Fitting a minibinder to a DUF2383 domain

How does a small protein bind a surface that is partly oily and partly charged? The target here, a DUF2383 domain-containing protein from Planctomycetia, presents helices on which leucine, valine and alanine lie near aspartate, glutamate and arginine. Burying nonpolar groups is generally favorable, whereas taking water away from a charge has a cost that new interactions must repay.

Target sequence: MNQPNTIFDILVMLADYHRQRAAQYEKLGVASEDPRAKILLERLVELETQSMKVIQSEMQHITPDHSTYLLSGPKLSVAALHASECCCAGEPNFQETLACALTSDGRVDELLDRIEDCSAAPSVLELAQRLRELEHTKVLQIAKFTRED

Starting minibinder sequence: PSPEEEFLLRRRSELLSAKKDVITPQIAVHRSDDPGSPENRKKMRDYARIVNALNDEISAVDAQLAAVRAS

Predicted starting complex, target first:
């Protein structure tokens, strides 16, 4: 895996991360014997796919100026997003599935923190804020979906 | 099992127990009245960091177990 050098590289990496999360949740849904976990996993596939598409839309608006700021910033690595490939083991129950999804969202927040550390450009910081709100919206949608009232 | 394997299995069990202890409050914050508040978003990031660190340690133990069993 190559270290990303530009904001565009980061968006490619994030879109791919969400694609891989969706694929993993789909596999877990097939394997799971817990009906509530299967329903949550189906919803997670939808949410990750939506996140991927929003990020792909952001990629279409990247300017060349943003491409150079990450070259001087903190080390960023795709491996950080995949260090624990999937924190769900085997056939997760509902609680384990929920914890996995919440933990995976935390890795994106860490990446966004590092992007903010390696750039002072207002447009890069505004992009990071939009991506953070995308993740926040996903967390709230999971909370609404998993509420038991 | 060898002494090395027994130590690694005990370490793995301890890490899994620690992970469960963090997941419980992590989910509680997510199910709270306002999971999106700035305070709760920070708690969620902090919990995720702890869980990720535990997952990395478990992965390292699993790799060590595989190496011991292969030798």

All structures and binding outcomes here are computed, and none is measured. Each mutant is made from and compared with the incumbent, the best design so far, and its mutations are kept only if it ranks higher. The binder has 71 residues, and every target residue named has a number above that.

Is the A48G mutant a stronger or weaker binder than the starting design?

Prediction: Weaker. Ala48, on the binder's second helix, rests against the target's Thr103, and with glycine the complex cannot be modelled reliably. Losing the methyl group may both remove packing and loosen the helix.

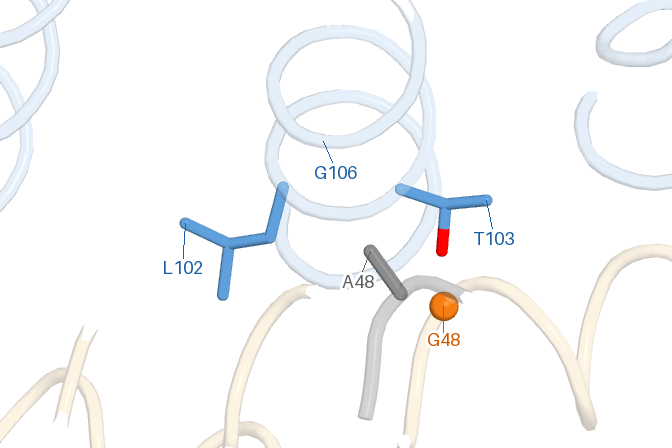
A48G beside target Leu102, Thr103 and Gly106, with the old side chain gray, the new one orange and target residues blue. These views use one predicted model apiece and draw its polar contacts as dashes; a bond that most other predictions lack is treated as absent in the text.

What happens to binding with R49E?

Prediction: It weakens. Arg49 on the second helix forms a salt bridge with the target's Glu110, while glutamate finds no lasting partner. An acid probably suits this acidic patch poorly, even though binder Arg45 gains a bridge to Asp109.

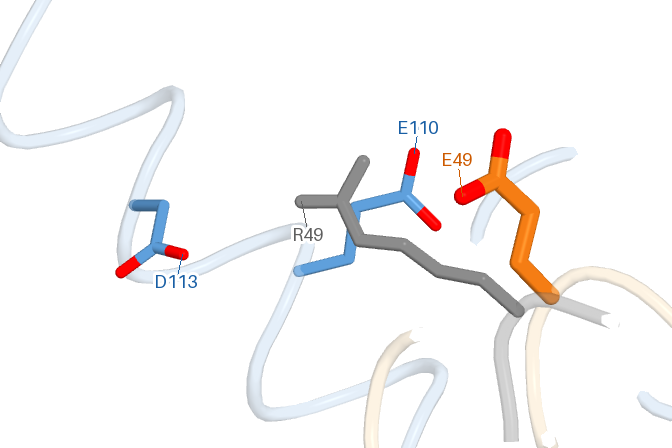
R49E near target Glu110 and Asp113.

Does the S32A mutant gain or lose affinity?

Prediction: Neither; affinity is about the same. Ser32, in a binder loop, only grazes the target's Arg147, and alanine makes no consistent contact. The hydroxyl appears to contribute little.

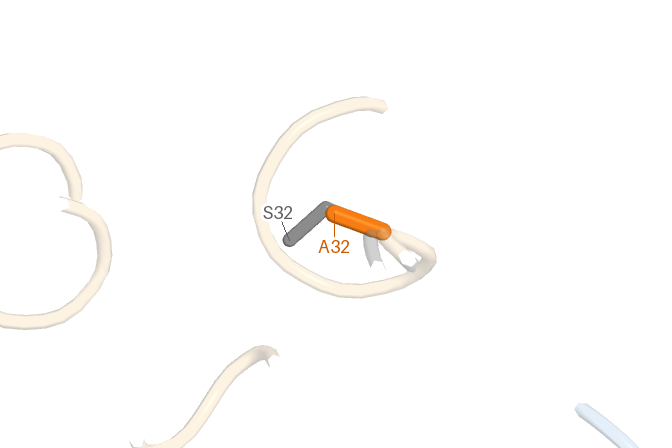
S32A, with no target residue close enough to be drawn.

Is the R31L mutant stronger or weaker than the incumbent?

Prediction: About on par. Arg31, at the end of the first helix, brushes target Phe94, Leu98, Thr146 and Glu148. Leucine merely skims Thr146 and Arg147, so one marginal contributor seems to replace another.

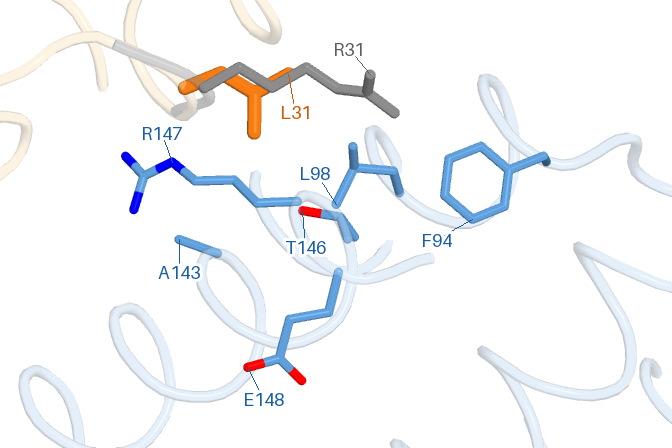
R31L near target Phe94, Leu98, Thr146, Arg147 and Glu148.

How does binding respond to I27L/R41V/D56S?

Prediction: It gets weaker. In the incumbent, first-helix Ile27 lies against target Gln95 and Leu98. On the second helix, Arg41 pairs with Glu133 and hydrogen-bonds to His136, while Asp56 pairs with Arg107. The mutant has no dependable placement, and the loss cannot be assigned to any one mutation.

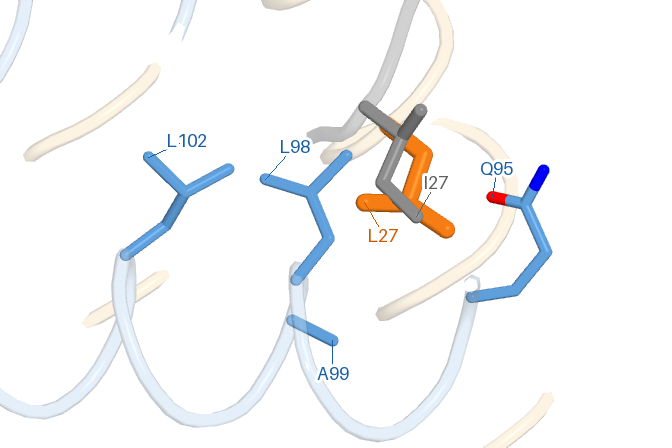
I27L beside target Gln95, Leu98, Ala99 and Leu102.

Does H30Q raise or lower affinity?

Prediction: It lowers affinity. His30 on the first helix nestles among target Leu98, Leu102, Ile142 and Ala143 and hydrogen-bonds to the Ala143 backbone. Glutamine bonds to the Val139 backbone instead and loses Leu98 and Ile142, suggesting that a ring fills this nonpolar hollow better.

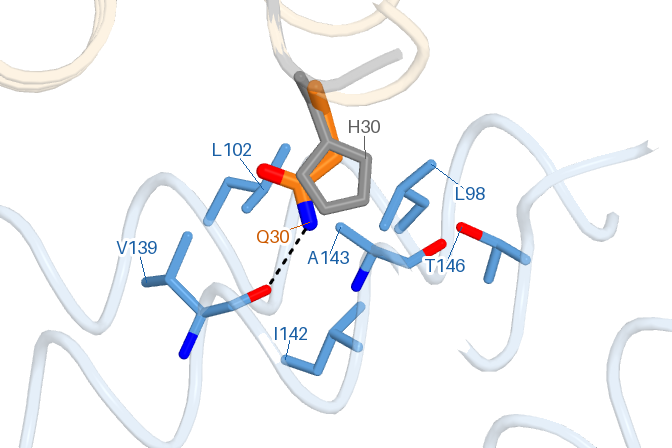
H30Q among target Leu98, Leu102, Val139, Ile142 and Ala143.

Is Q26H/V51L/N52Y a stronger or weaker binder?

Prediction: Much weaker. First-helix Gln26 touches target Leu102 and hydrogen-bonds to Thr103, while second-helix Val51 and Asn52 meet Thr103 and Arg107, respectively. The bulkier replacements may crowd this region, but the mutant's position is too uncertain to tell.

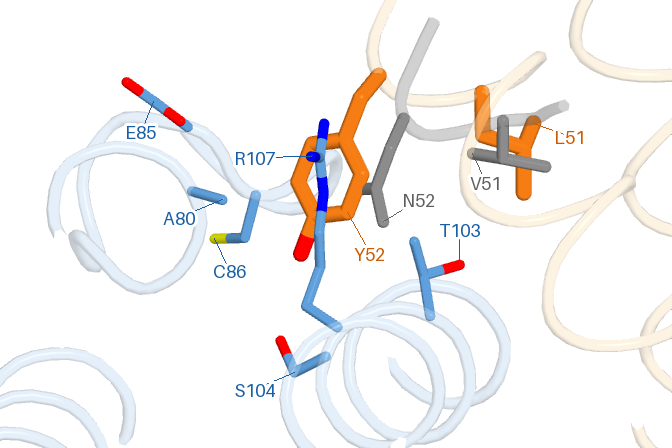
V51L/N52Y near target Glu85, Thr103, Ser104 and Arg107.

What happens to binding if we go with H30Y?

Prediction: It weakens sharply. No trustworthy arrangement replaces histidine's fit between target Leu102 and Ala143. Tyrosine keeps a ring, but it may be too long for the hollow or bury its hydroxyl without a partner.

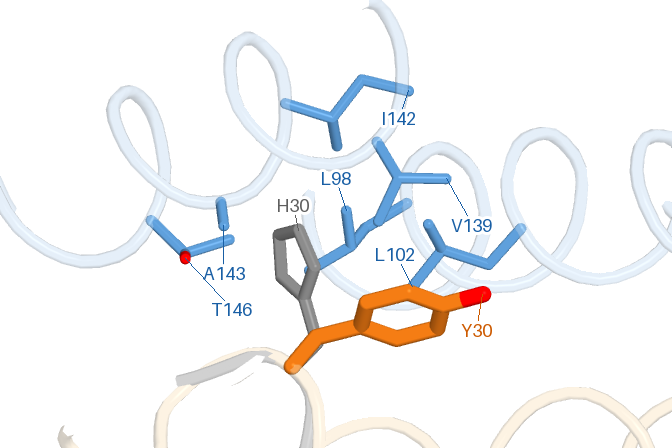
H30Y among target Leu98, Leu102, Ile142 and Ala143.

Does the R31Y mutant gain or lose affinity?

Prediction: It gains affinity. Where arginine made only glancing contact, tyrosine lies against target Leu98, Ala143, Thr146 and Arg147 and hydrogen-bonds to Thr146. A broad ring with a polar tip plausibly supplies what leucine could not. Elsewhere, binder Arg45 gains a salt bridge to Asp109, while Asp56 loses its bridge to Arg107 and Arg41 its hydrogen bond to His136. R31Y is carried forward.

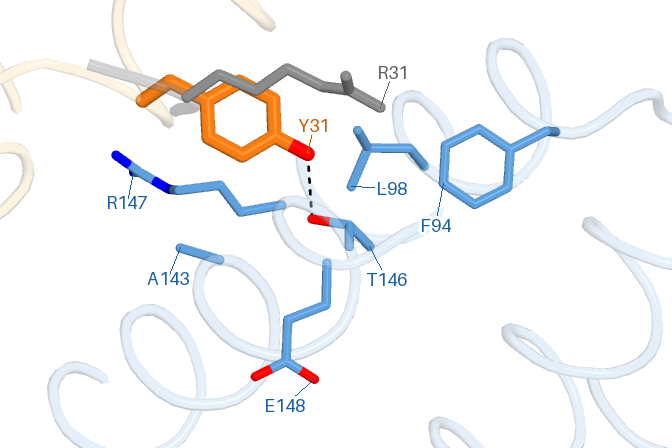
R31Y beside target Leu98, Ala143, Thr146 and Arg147.

Is the R41Q mutant stronger or weaker than this new incumbent?

Prediction: Much weaker. Arg41 now lies against target Asp109 and Arg132, despite sharing the latter's charge, and glutamine holds no stable contact. The binder shifts, taking His30 off Ile142 and Ala143 and breaking the hydrogen bond from Gln26 to Thr103. These losses may outweigh new packing by Ile27 and Tyr31.

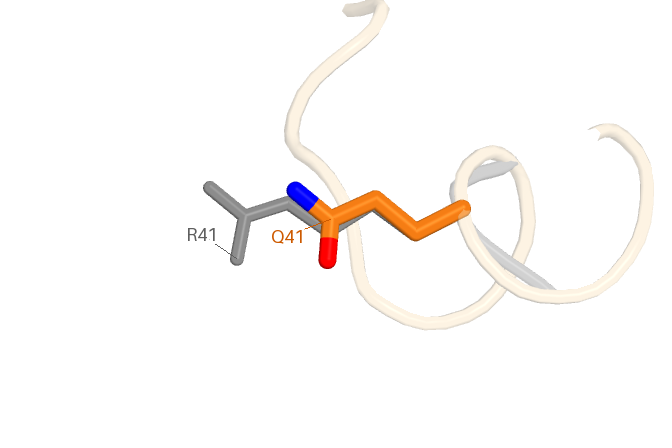
R41Q, with the old binder laid onto the new pose and no target residue near enough to draw.

What does H30N/Y31A/A48L do to binding?

Prediction: It weakens binding greatly, and no reliable complex emerges. The mutations remove both rings that cover target Leu98 and Ala143, and put leucine where alanine fits against Thr103 and Gly106. Lost packing and crowding could each contribute.

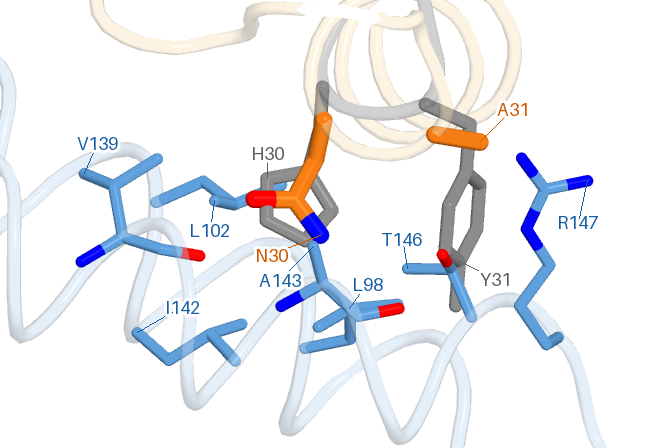
H30N/Y31A near target Leu98, Leu102, Ala143 and Thr146.

Does I27F/G36Y/N52W gain or lose affinity?

Prediction: It loses a great deal. Phe27 keeps isoleucine's partners and adds target Ala99 and Leu102. In the loop, Tyr36 leans on His136 and Val139, where glycine hardly reached His136. Trp52 trades a hydrogen bond to Arg107 for packing. These contacts do not explain so large a loss.

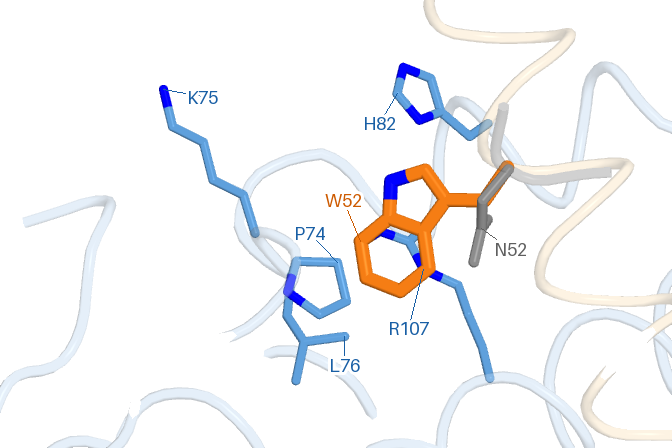
N52W near target Leu76, His82 and Arg107, with the old binder laid onto the new pose.

Is R41Y/A48L/N52Y stronger or weaker than the incumbent?

Prediction: Much weaker. These second-helix positions face target Asp109 and Arg132, Thr103 and Gly106, and Arg107, respectively. The mutant cannot be placed with confidence. Bulky groups may hold the helix away, though their separate effects are unknown.

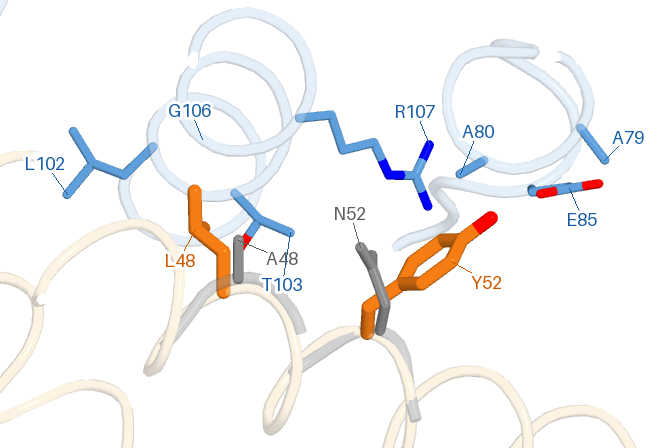
A48L/N52Y near target Thr103, Gly106 and Arg107, with the mutant laid onto the earlier design's pose.

What happens to binding with R41L?

Prediction: It is roughly unchanged. Leucine leaves target Asp109 and Arg132 for His136, and the binder shifts. His30 gains hydrogen bonds to Thr146 and Arg147 as Tyr31 loses its bond to Thr146, so the changes may cancel. A positive charge at position 41 appears dispensable, but the incumbent stays.

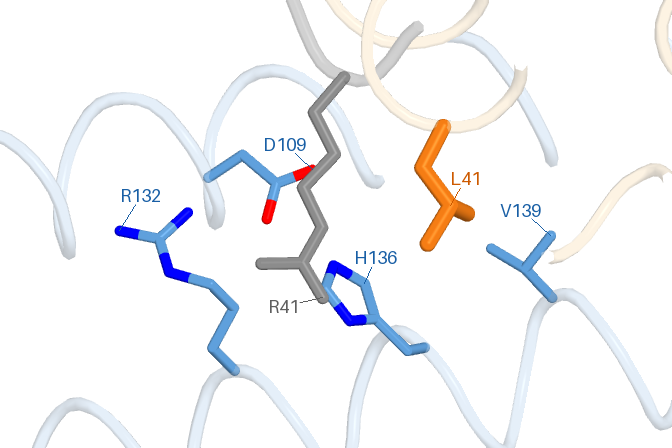
R41L near target Asp109, Arg132, His136 and Val139.

Does N52D raise or lower affinity?

Prediction: It raises affinity. Asn52 hydrogen-bonds to the target's Arg107, whereas aspartate settles against it and forms a salt bridge. The likely benefit is a complementary charge with almost no change in size. N52D joins R31Y in the incumbent.

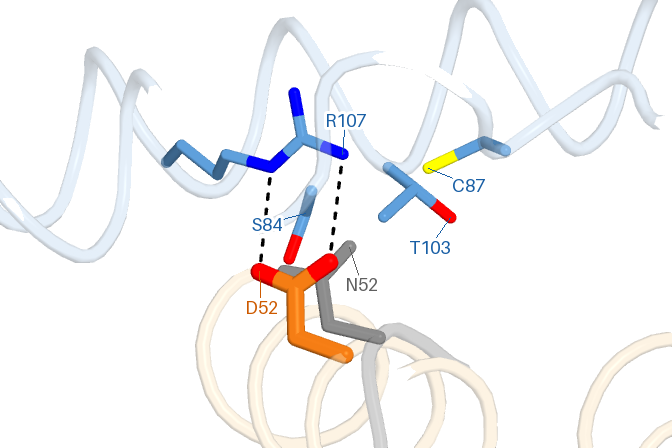
N52D beside target Ser84, Cys87, Thr103 and Arg107.

Is P35L/M44L/D52Q a stronger or weaker binder?

Prediction: Much weaker. Loop residue 35 moves from target Val139 to Leu140, and second-helix Leu44 lacks methionine's contact with Leu102. Gln52 still touches Arg107, but with a hydrogen bond in place of the salt bridge. Lost packing and lost charge pairing may both matter.

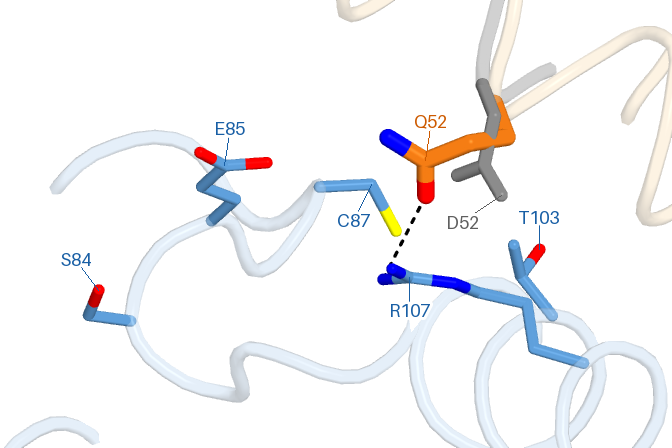
D52Q beside target Glu85, Cys87, Thr103 and Arg107.

How does binding respond to H30F/P35V/I50R?

Prediction: It improves. Phe30 gives up the hydrogen bond that histidine makes to target Thr146 in this incumbent, but keeps its nonpolar partners and adds Val139. Val35 touches Val139 as proline did, and second-helix position 50 has no persistent contact before or after. Binder Ile23, Tyr31 and Arg45 also gain packing. A ring without tyrosine's hydroxyl may suit the hollow, although no mutant isolates H30F. All three mutations are carried forward.

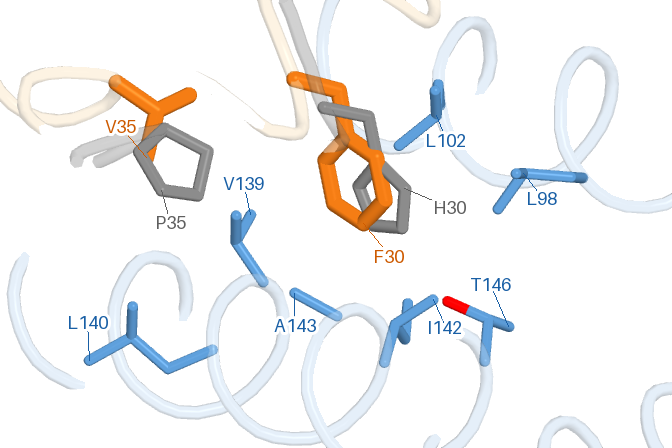
H30F/P35V among target Leu98, Leu102, Val139, Ile142 and Ala143.

Does the R41W mutant gain or lose affinity?

Prediction: It loses affinity. Arg41 sits near the like-charged target Arg132, whereas tryptophan hydrogen-bonds to His136 and covers His136, Val139 and Leu140. That looks favorable locally, but binder Ile23 loses Gln95 and Tyr31 loses Ala143. The contacts give no clear explanation.

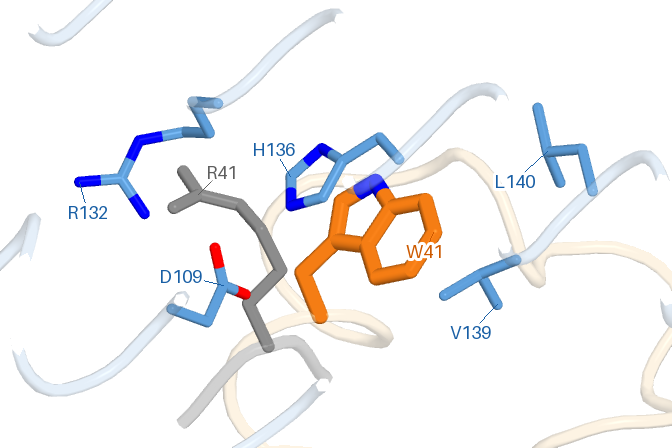
R41W near target Arg132, His136, Val139 and Leu140.

Is F30L/M44D/D56M stronger or weaker than the incumbent?

Prediction: Much weaker. Of phenylalanine's partners, Leu30 keeps only target Leu102. Asp44 gives up methionine's packing on Leu102 and sits near the like-charged Asp105, while position 56 stays unengaged. The binder shifts and Tyr31 leaves Leu98. An underfilled hollow and charge repulsion are both plausible causes.

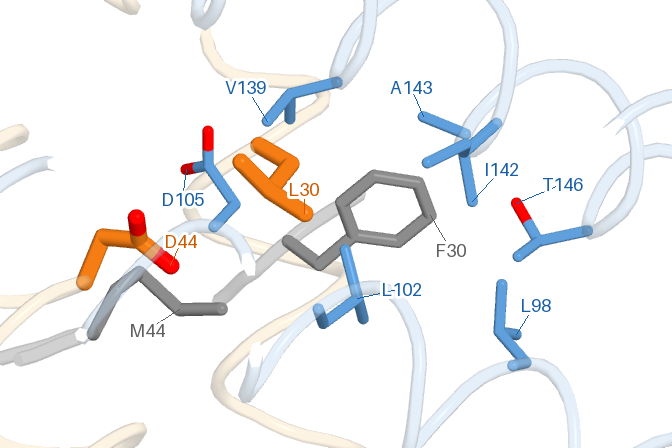
F30L/M44D near target Leu98, Leu102, Asp105 and Ile142.

The best design overall carries H30F/R31Y/P35V/I50R/N52D. It is predicted to bind far better than the start, with a confidently modelled interface.

Final sequence: PSPEEEFLLRRRSELLSAKKDVITPQIAVFYSDDVGSPENRKKMRDYARRVDALNDEISAVDAQLAAVRAS

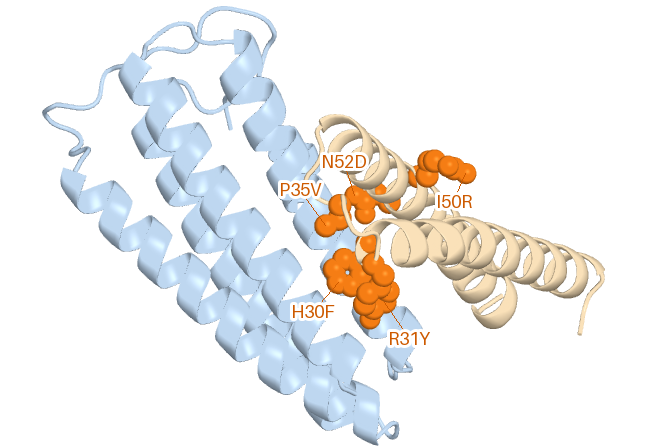
The final complex, with the target pale blue, the binder pale orange and side chains that differ from the start as orange spheres.

The predictions favor neighboring aromatic residues on the binder's first helix: Phe30 in the hollow lined by target Leu98, Leu102, Val139, Ile142 and Ala143, and Tyr31 hydrogen-bonding to Thr146. The evidence for Tyr31 is direct, while that for Phe30 comes from combined mutations. Binder Ile23, Gln26, Ile27 and Met44 supply the surrounding packing.

On the second helix, they favor a small alanine at 48 and matched charges, with Arg45 and Arg49 facing the target's Asp109 and Glu110 patch and Asp52 facing Arg107. They disfavor glutamine or tyrosine at 30, glycine at 48, glutamate at 49, and the combinations that put bulky residues at 48 or 52. Position 41 accepts arginine or leucine but fares worse with glutamine or tryptophan, and the tryptophan shows that extra contacts alone need not improve predicted binding.